The target is a transcriptional antiterminator from Gammaproteobacteria.

Target sequence: MNAYQPLHCDLHDYLEIACLRGYRLRVELTDGEPFEARALTTRTAASKEEFLRFDDLREIRLDRLLAITPLDPGAPFGRVRLAGAACSIPR

Starting minibinder sequence: PPWIELPLHPGSPLHRKVKKMAKQQGATVPEEPVILYRYREDGSIDIEMEDEDGNPLLFELDKNLNQ

Predicted complex (target, then binder):
């Protein structure tokens, strides 16, 4: 894994909603096999890297997420691509 | 059910919702709040947090995130 790039700010909105509503997600990774799990929360490490924590005890650094798709009926969004976008933060 | 910590990003829709609900109770929330949430059996959501002064705030939302 290369240097961490933060997500685009609007993309954090989808993660927060998914956690709070308890969606089961199909998670696609940039560098691994997809999986399904319920997202619980995010965590920011001392390094400022951000992780998404799942109910199966996985923690995935946010820049490894290619896409998420809620699997629950009636979810307000479909597949959301996360990879390739970074939050615009002045340096 | 156990409480789950969820940090909110500044300006997110959930952050704005929590800010509005706190203001209705006369409270000011931090710029990067951390909420505690848990689900009830009916799918409604309890939210607990601290205002800028450390005082507890409690909210209840339905499963569609409405009061």
């Amino acid at each position: 894994m290369n240097a961490y790039q933060p997500l685009h700010c609007d993309l954090h909105d989808y993660l927060e909603i998914a956690c709070l509503r308890g969606y089961r997600l199909r998670v696609e990774l940039t560098d691994g096999e997809p999986f399904e799990a319920r997202a619980l929360t995010t965590r920011t490490a001392a390094s400022k890297e951000e992780f998404l924590r799942f109910d199966d005890l996985r923690e995935i650094r946010l820049d490894r997420l290619l896409a998420i798709t809620p699997l629950d009926p009636g979810a307000p969004f479909g597949r959301v691509r996360l990879a390739g976008a970074a939050c615009s933060i002045p340096r | 059910p156990p409480w789950i910590e969820l940090p909110l990003h500044p300006g997110s829709p959930l952050h704005r919702k929590v800010k509005k609900m706190a203001k209705q109770q006369g409270a000011t929330v931090p710029e990067e709040p951390v909420i505690l949430y848990r689900y009830r059996e009916d799918g409604s959501i309890d939210i607990e947090m601290e205002d800028e002064d450390g005082n507890p705030l409690l909210f209840e939302l339905d499963k569609n995130l409405n009061q």

All structures and effects described here are predictions from a structural model, plausible but not confirmed by measurement.

The first mutant substitutes L to M at position 6, in the binder's first strand, where the leucine rests against target C19 and T41. The change is computed to be unfavorable, and the starting sequence remains the best design so far. No reliable binding pose emerges, perhaps because a flexible methionine fills this spot less well than a branched leucine.

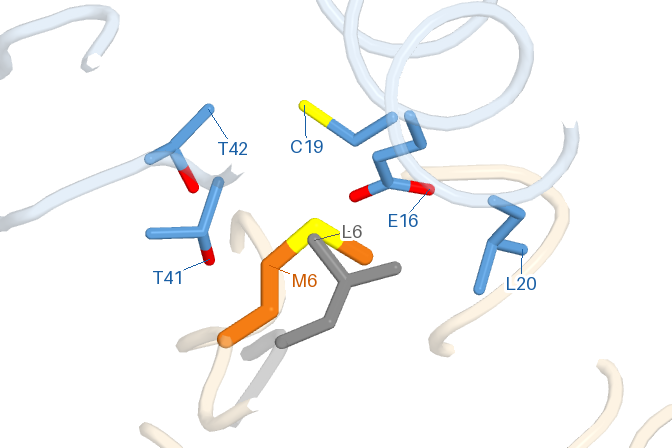
L to M at position 6 near target C19 and T41, with the old side chain gray, the new one orange and target residues blue. Only one of the repeated predictions is pictured each time, with dashes for its possible hydrogen bonds; only those that persist from model to model count as bonds in the text.

The neighboring proline, which lies against target T42, changes from P to N at position 7. Predicted affinity falls. The asparagine cannot be placed with confidence, but proline plausibly offers both a nonpolar contact and a backbone restraint that asparagine lacks.

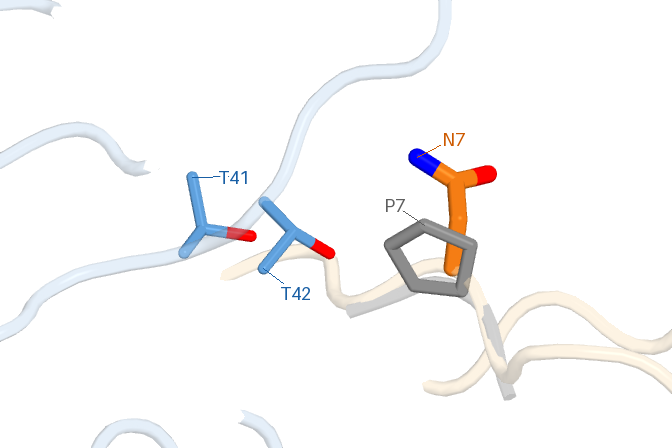
P to N at position 7, beside target T41 and T42.

Two substitutions come together next, E to D at position 5 and L to R at position 8. Binder E5 makes a backbone hydrogen bond to target T41, while binder L8, in a loop, only grazes target E16. The pair comes out behind in the prediction, with no dependable pose. Aspartate's low preference for strands could unsettle the backbone pairing, though neither change is isolated.

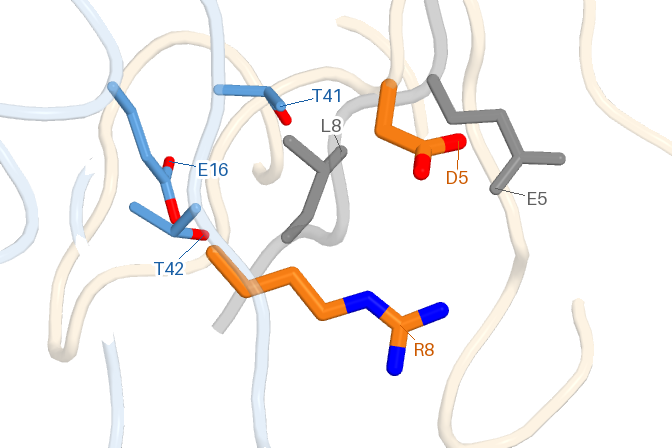
E to D at position 5 and L to R at position 8, overlaid on the earlier pose near target E16, T41 and T42.

H to G at position 9 removes a loop side chain that contacts target H12, at a residue that also forms a backbone hydrogen bond to target E16. This mutant is predicted to bind more weakly, and its placement is uncertain. Glycine probably gives up the ring contact and loosens the loop as well.

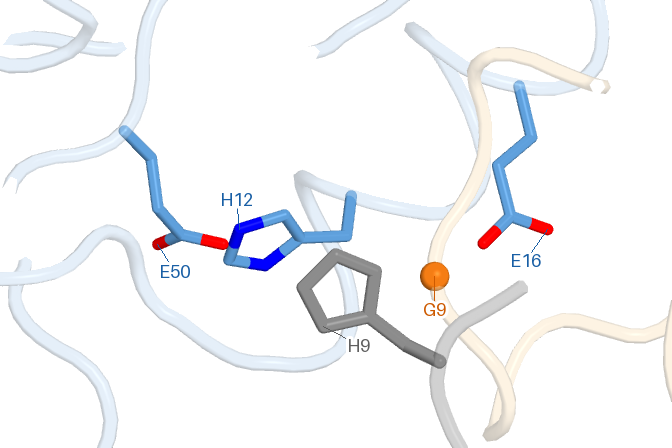
H to G at position 9, overlaid on the earlier pose near target H12, E16 and E50.

In the binder's C-terminal loop, L to I at position 65 alters a residue that leans on target L20 and R21. The modelled interface deteriorates, leaving no well-defined arrangement. The two isomers are similarly hydrophobic, so side-chain shape is the likelier cause.

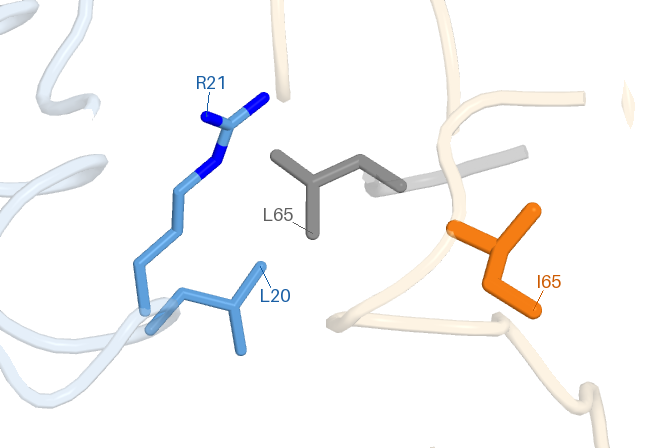
L to I at position 65, overlaid on the earlier pose beside target L20 and R21.

Another mutant combines H to N at position 9 with L to S at position 14. The histidine engages target H12 and E16, and the leucine, in the binder's first helix, meets target L20. Predicted affinity falls, and the new contacts are unresolved. A small polar serine would be a poor partner for target L20, but losing the histidine ring may also contribute.

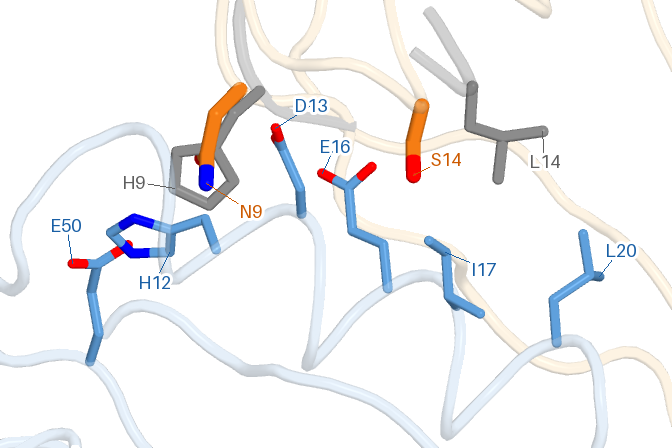
H to N at position 9 and L to S at position 14, overlaid on the earlier pose near target H12, E16 and L20.

I to E at position 4 changes the first-strand residue that sits against target L40. The substitution is computed to be unfavorable. No trustworthy pose results, and a reasonable inference is that a carboxylate is costly to desolvate against a leucine.

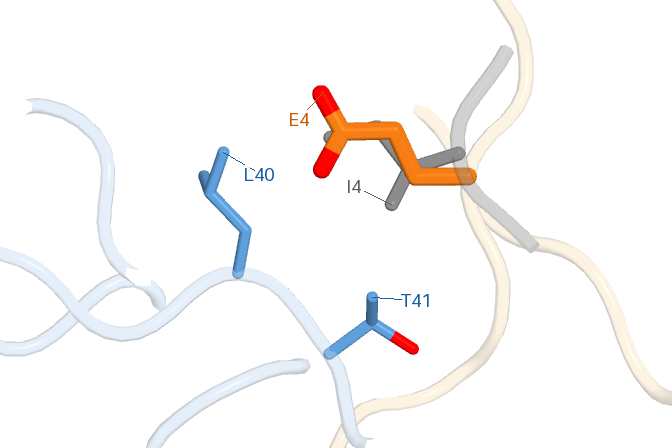
I to E at position 4, overlaid on the earlier pose beside target L40 and T41.

I to F at position 45 is paired with L to Q at position 65. Binder I45, in the third strand, touches target L20, and binder L65 touches target L20 and R21. The mutant is predicted to bind more weakly and has no clear docking position. Crowding by the ring, lost hydrophobic contact at the glutamine, or both could be responsible.

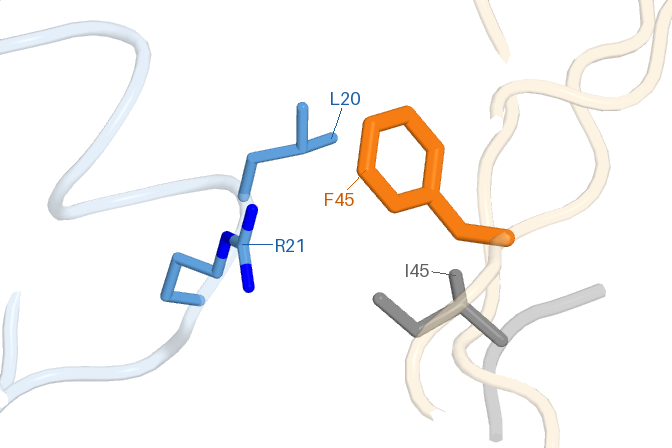
I to F at position 45, near target L20 and R21.

The loop after the binder's first strand receives L to F at position 8 and S to N at position 12. The leucine brushes target E16, and the serine hydrogen bonds to it. The modelled interface deteriorates, and neither new residue can be located reliably. The longer asparagine may miss the geometry of the serine's bond, although the phenylalanine could also be at fault.

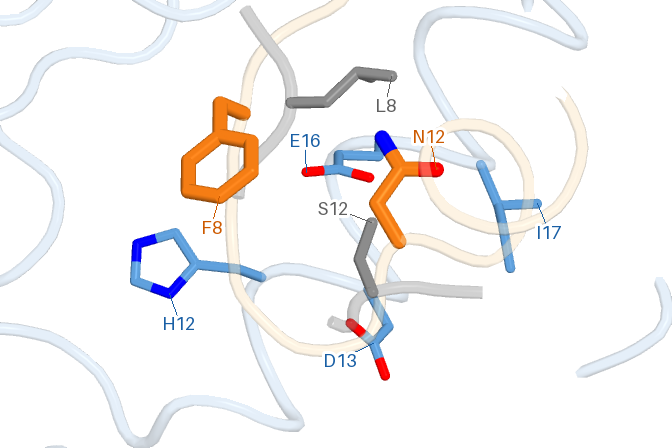
L to F at position 8 and S to N at position 12, overlaid on the earlier pose near target H12, D13, E16 and I17.

I to E at position 4 and L to R at position 8 now appear together, replacing a contact with target L40 and a glancing one with target E16. The combination comes out behind in the prediction, so the starting sequence is still the best design so far. There is no convincing pose, and any attraction between the arginine and target E16 seems insufficient to offset the glutamate.

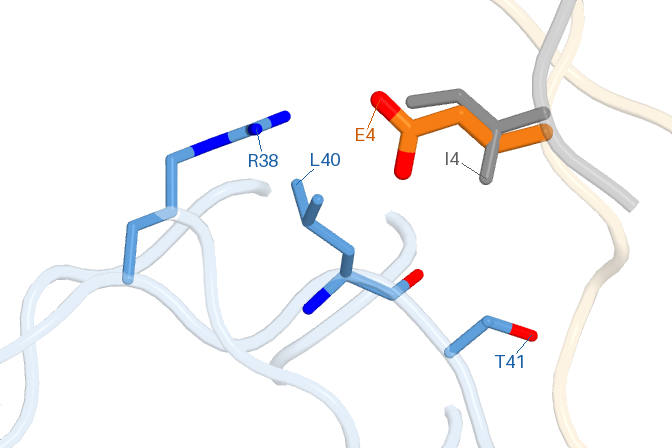
I to E at position 4, overlaid on the earlier pose near target R38, L40 and T41.

L to I at position 14 moves the branch point of the helix residue facing target L20. Predicted affinity rises sharply, and this mutant becomes the best design so far. Binder I14 still meets target L20, while binder L8 settles against target E16 and binder Y39 loses its packing against target R21. Isoleucine may seat the helix and adjoining loop better, though the contacts alone do not explain so large a gain.

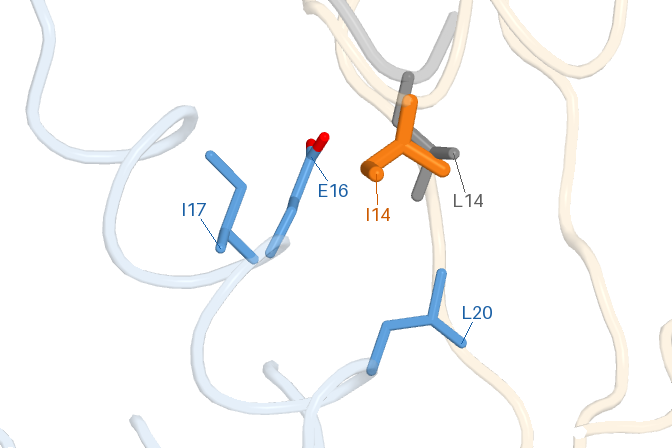
L to I at position 14, with target E16, I17 and L20.

On this background, I to E at position 14 accompanies Y to I at position 37. Both old residues contact target L20, and the tyrosine, in the second strand, also hydrogen bonds to the backbone of target C19 and L40. The result is computed to be strongly unfavorable, with no credible pose. Placing a charge against target L20 and removing the aromatic residue are both plausible causes.

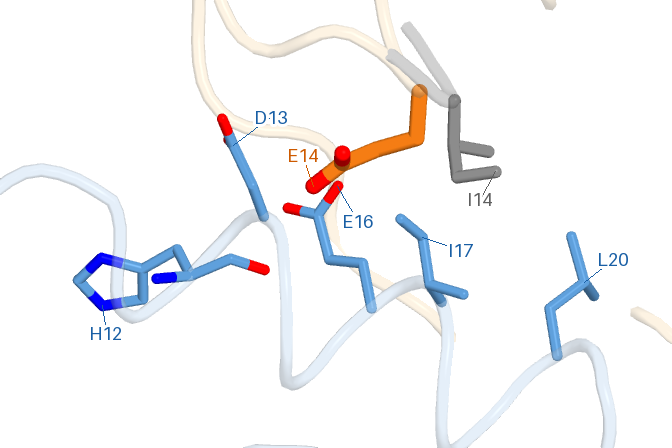
I to E at position 14, overlaid on the earlier pose near target E16, I17 and L20.

Y to F at position 37, made alone, keeps the ring that lies on target L20 and deletes the hydroxyl that bonds to the backbone of target C19 and L40. The mutant is predicted to bind far more weakly. Its pose is undetermined, which suggests that, with the neighboring residues as they are here, the hydroxyl helps anchor the second strand.

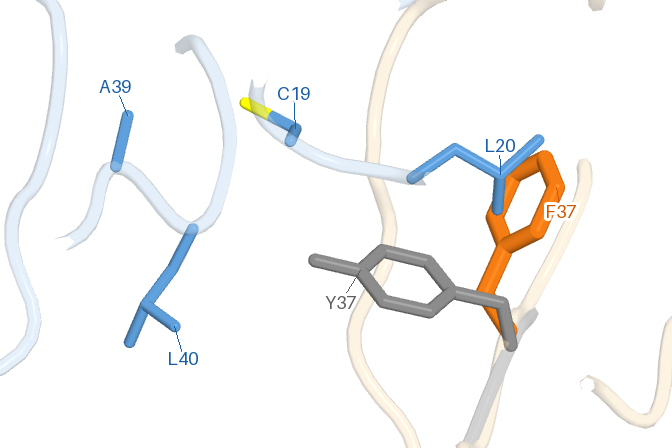
Y to F at position 37, overlaid on the earlier pose near target C19, L20 and L40.

K to E at position 63 and L to Q at position 65 both alter the C-terminal loop. Binder K63 has a backbone hydrogen bond to target R21, and binder L65 rests on target L20 and R21. Predicted affinity falls steeply, and the complex cannot be modelled with confidence. Glutamate could in principle keep a backbone bond, so suspicion falls on the lost leucine, but the charge reversal cannot be excluded.

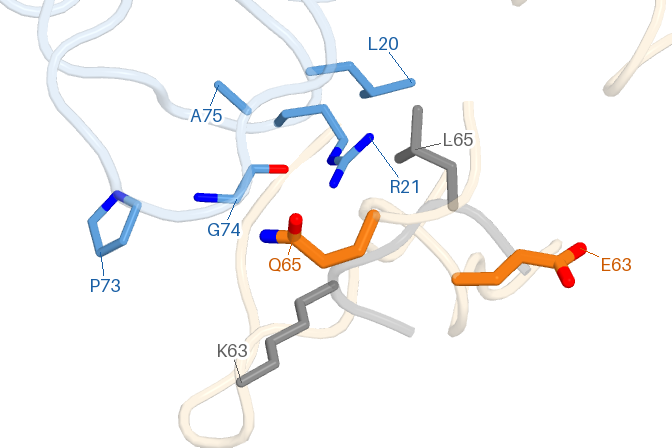
K to E at position 63 and L to Q at position 65, overlaid on the earlier pose near target L20, R21 and P73.

In the second strand, Y to F at position 37 is combined with Y to R at position 39. Binder Y37 bonds to the target backbone at C19 and L40, and binder Y39 does so at C19, L20 and G22. Both rings contact target L20, and the latter also target G22. The modelled interface improves, and both substitutions join I14 in the best design so far.

Binder F37 now lies against target C19 and L20, while binder R39 hydrogen bonds to their backbone and packs along target R21. Binder G43 gains a backbone hydrogen bond to target R21, and binder L65 reaches target I17. In exchange, binder L6 leaves target C19, and binder H9 loses a hydrogen bond to target H12. Since F37 alone fares so poorly, the arginine is what makes it acceptable, possibly because its positive charge suits the carbonyls exposed at the end of the target helix.

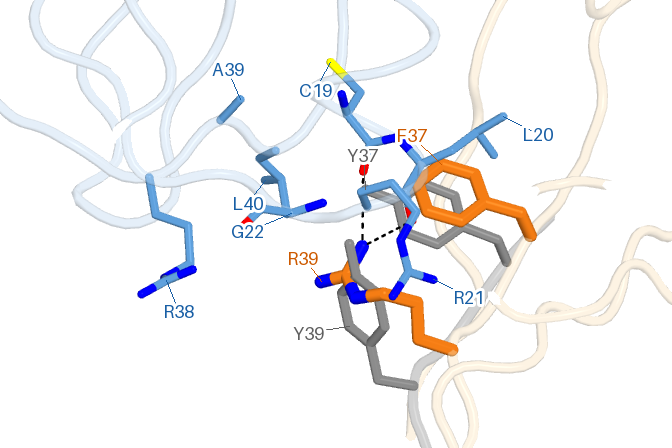
Y to F at position 37 and Y to R at position 39, with target C19, L20, R21, G22 and L40.

The next mutant carries G to R at position 11, a loop site without persistent target contact, and F to Y at position 37, where the ring touches target C19 and L20. It comes out behind in the prediction. Binder R11 finds no steady partner, and binder Y37 recovers its bonds to the backbone of target C19 and L40, but binder G43 loses its bond to target R21. The hydroxyl may be unhelpful alongside binder R39, or the loop may need its glycine.

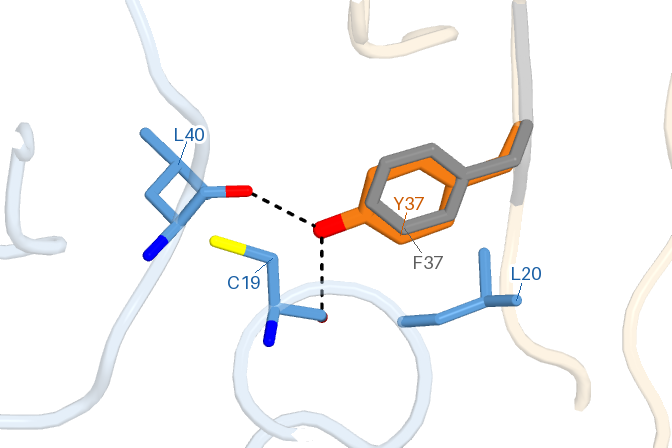
F to Y at position 37, with target C19, L20 and L40.

I to L at position 14 restores the original residue at the helix contact with target L20. Predicted affinity falls, so the isoleucine stays. The leucine touches target E16 and L20, and binder H9 gains contact with target C9 and hydrogen bonds to target H12 and E50, yet binder L65 parts from target R21. Isoleucine is thus preferred on both backgrounds, perhaps because overall seating matters more than added polar contacts.

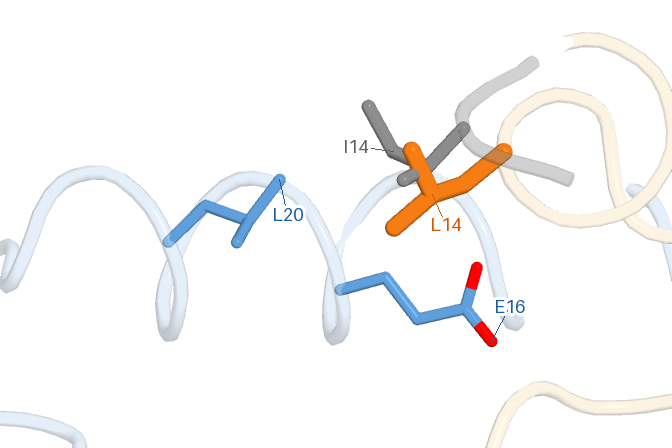
I to L at position 14, beside target E16 and L20.

H to R at position 9 comes with R to Y at position 39. The histidine engages target H12 and E16, while the arginine bonds to the backbone of target C19 and L20 and flanks target R21. The modelled interface deteriorates greatly. Binder R9 keeps the histidine's contacts and adds a salt bridge to target E50, and binder Y39 bonds to the backbone of target C19 and G22 while covering target L20 and G22. A backbone bond to target R21 passes from binder G43 to N64. The pairing of F37 with Y39 in the binder, very unfavorable earlier, is the likely cause, although position 9 may share the blame.

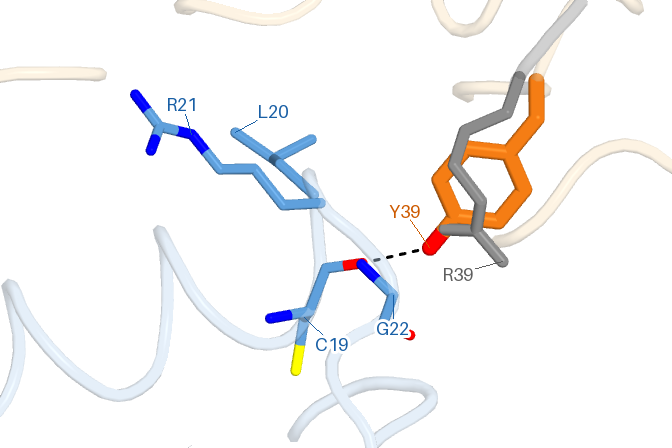
R to Y at position 39, with target C19, L20, R21 and G22.

P to F at position 13 replaces a first-helix proline that sits against target D13. This mutant is predicted to bind more tightly and becomes the best design so far. Binder F13 forms a backbone hydrogen bond to target D13, while binder L65 loses contact with target L20. Proline has no amide hydrogen to donate, so the benefit may come from freeing the backbone rather than from the aromatic ring.

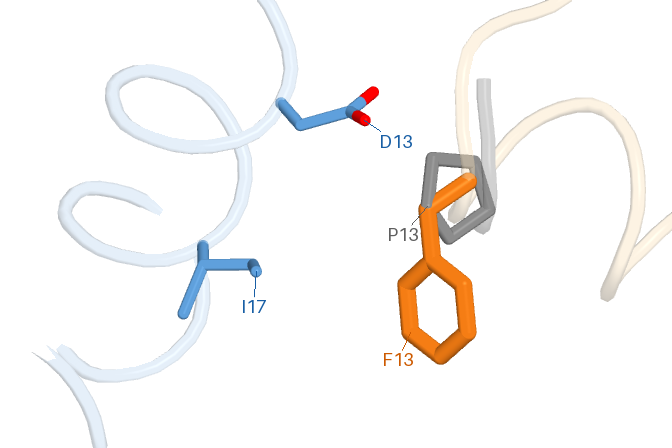
P to F at position 13, near target D13 and I17.

The best design overall carries P to F at position 13, L to I at position 14, Y to F at position 37 and Y to R at position 39. It comes out far ahead of the start in the prediction, with a confidently modelled interface.

Final sequence: PPWIELPLHPGSFIHRKVKKMAKQQGATVPEEPVILFRRREDGSIDIEMEDEDGNPLLFELDKNLNQ

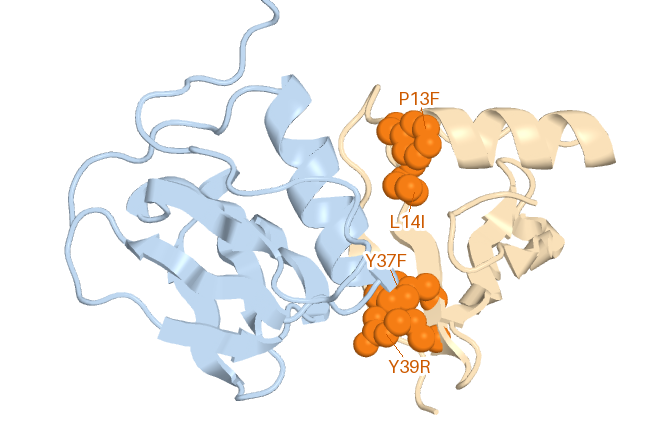
The whole final complex, with the target pale blue, the binder pale orange and the side chains that differ from the start as orange spheres.

The predictions favor a binder that surrounds target L20 with well-fitted hydrophobic side chains, here L6, I14, F37 and I45, with binder L65 alongside on target I17 and R21. Shape matters, since isoleucine is preferred at binder position 14 and leucine at positions 6 and 65. The target backbone at C19 and L20 is best served by a hydrogen-bonding arginine at binder position 39, paired with phenylalanine at 37.

Along target L40 to T42, the predictions favor nonpolar I4 and P7 on the binder, flanking a backbone hydrogen bond from its E5. On the polar part of the target helix, they favor binder H9 against target C9 and H12, binder S12 bonded to target E16, and a backbone at position 13 able to bond to target D13. They argue against charged or polar replacements at the hydrophobic contacts, glycine at binder position 9, and phenylalanine at 37 while 39 remains tyrosine.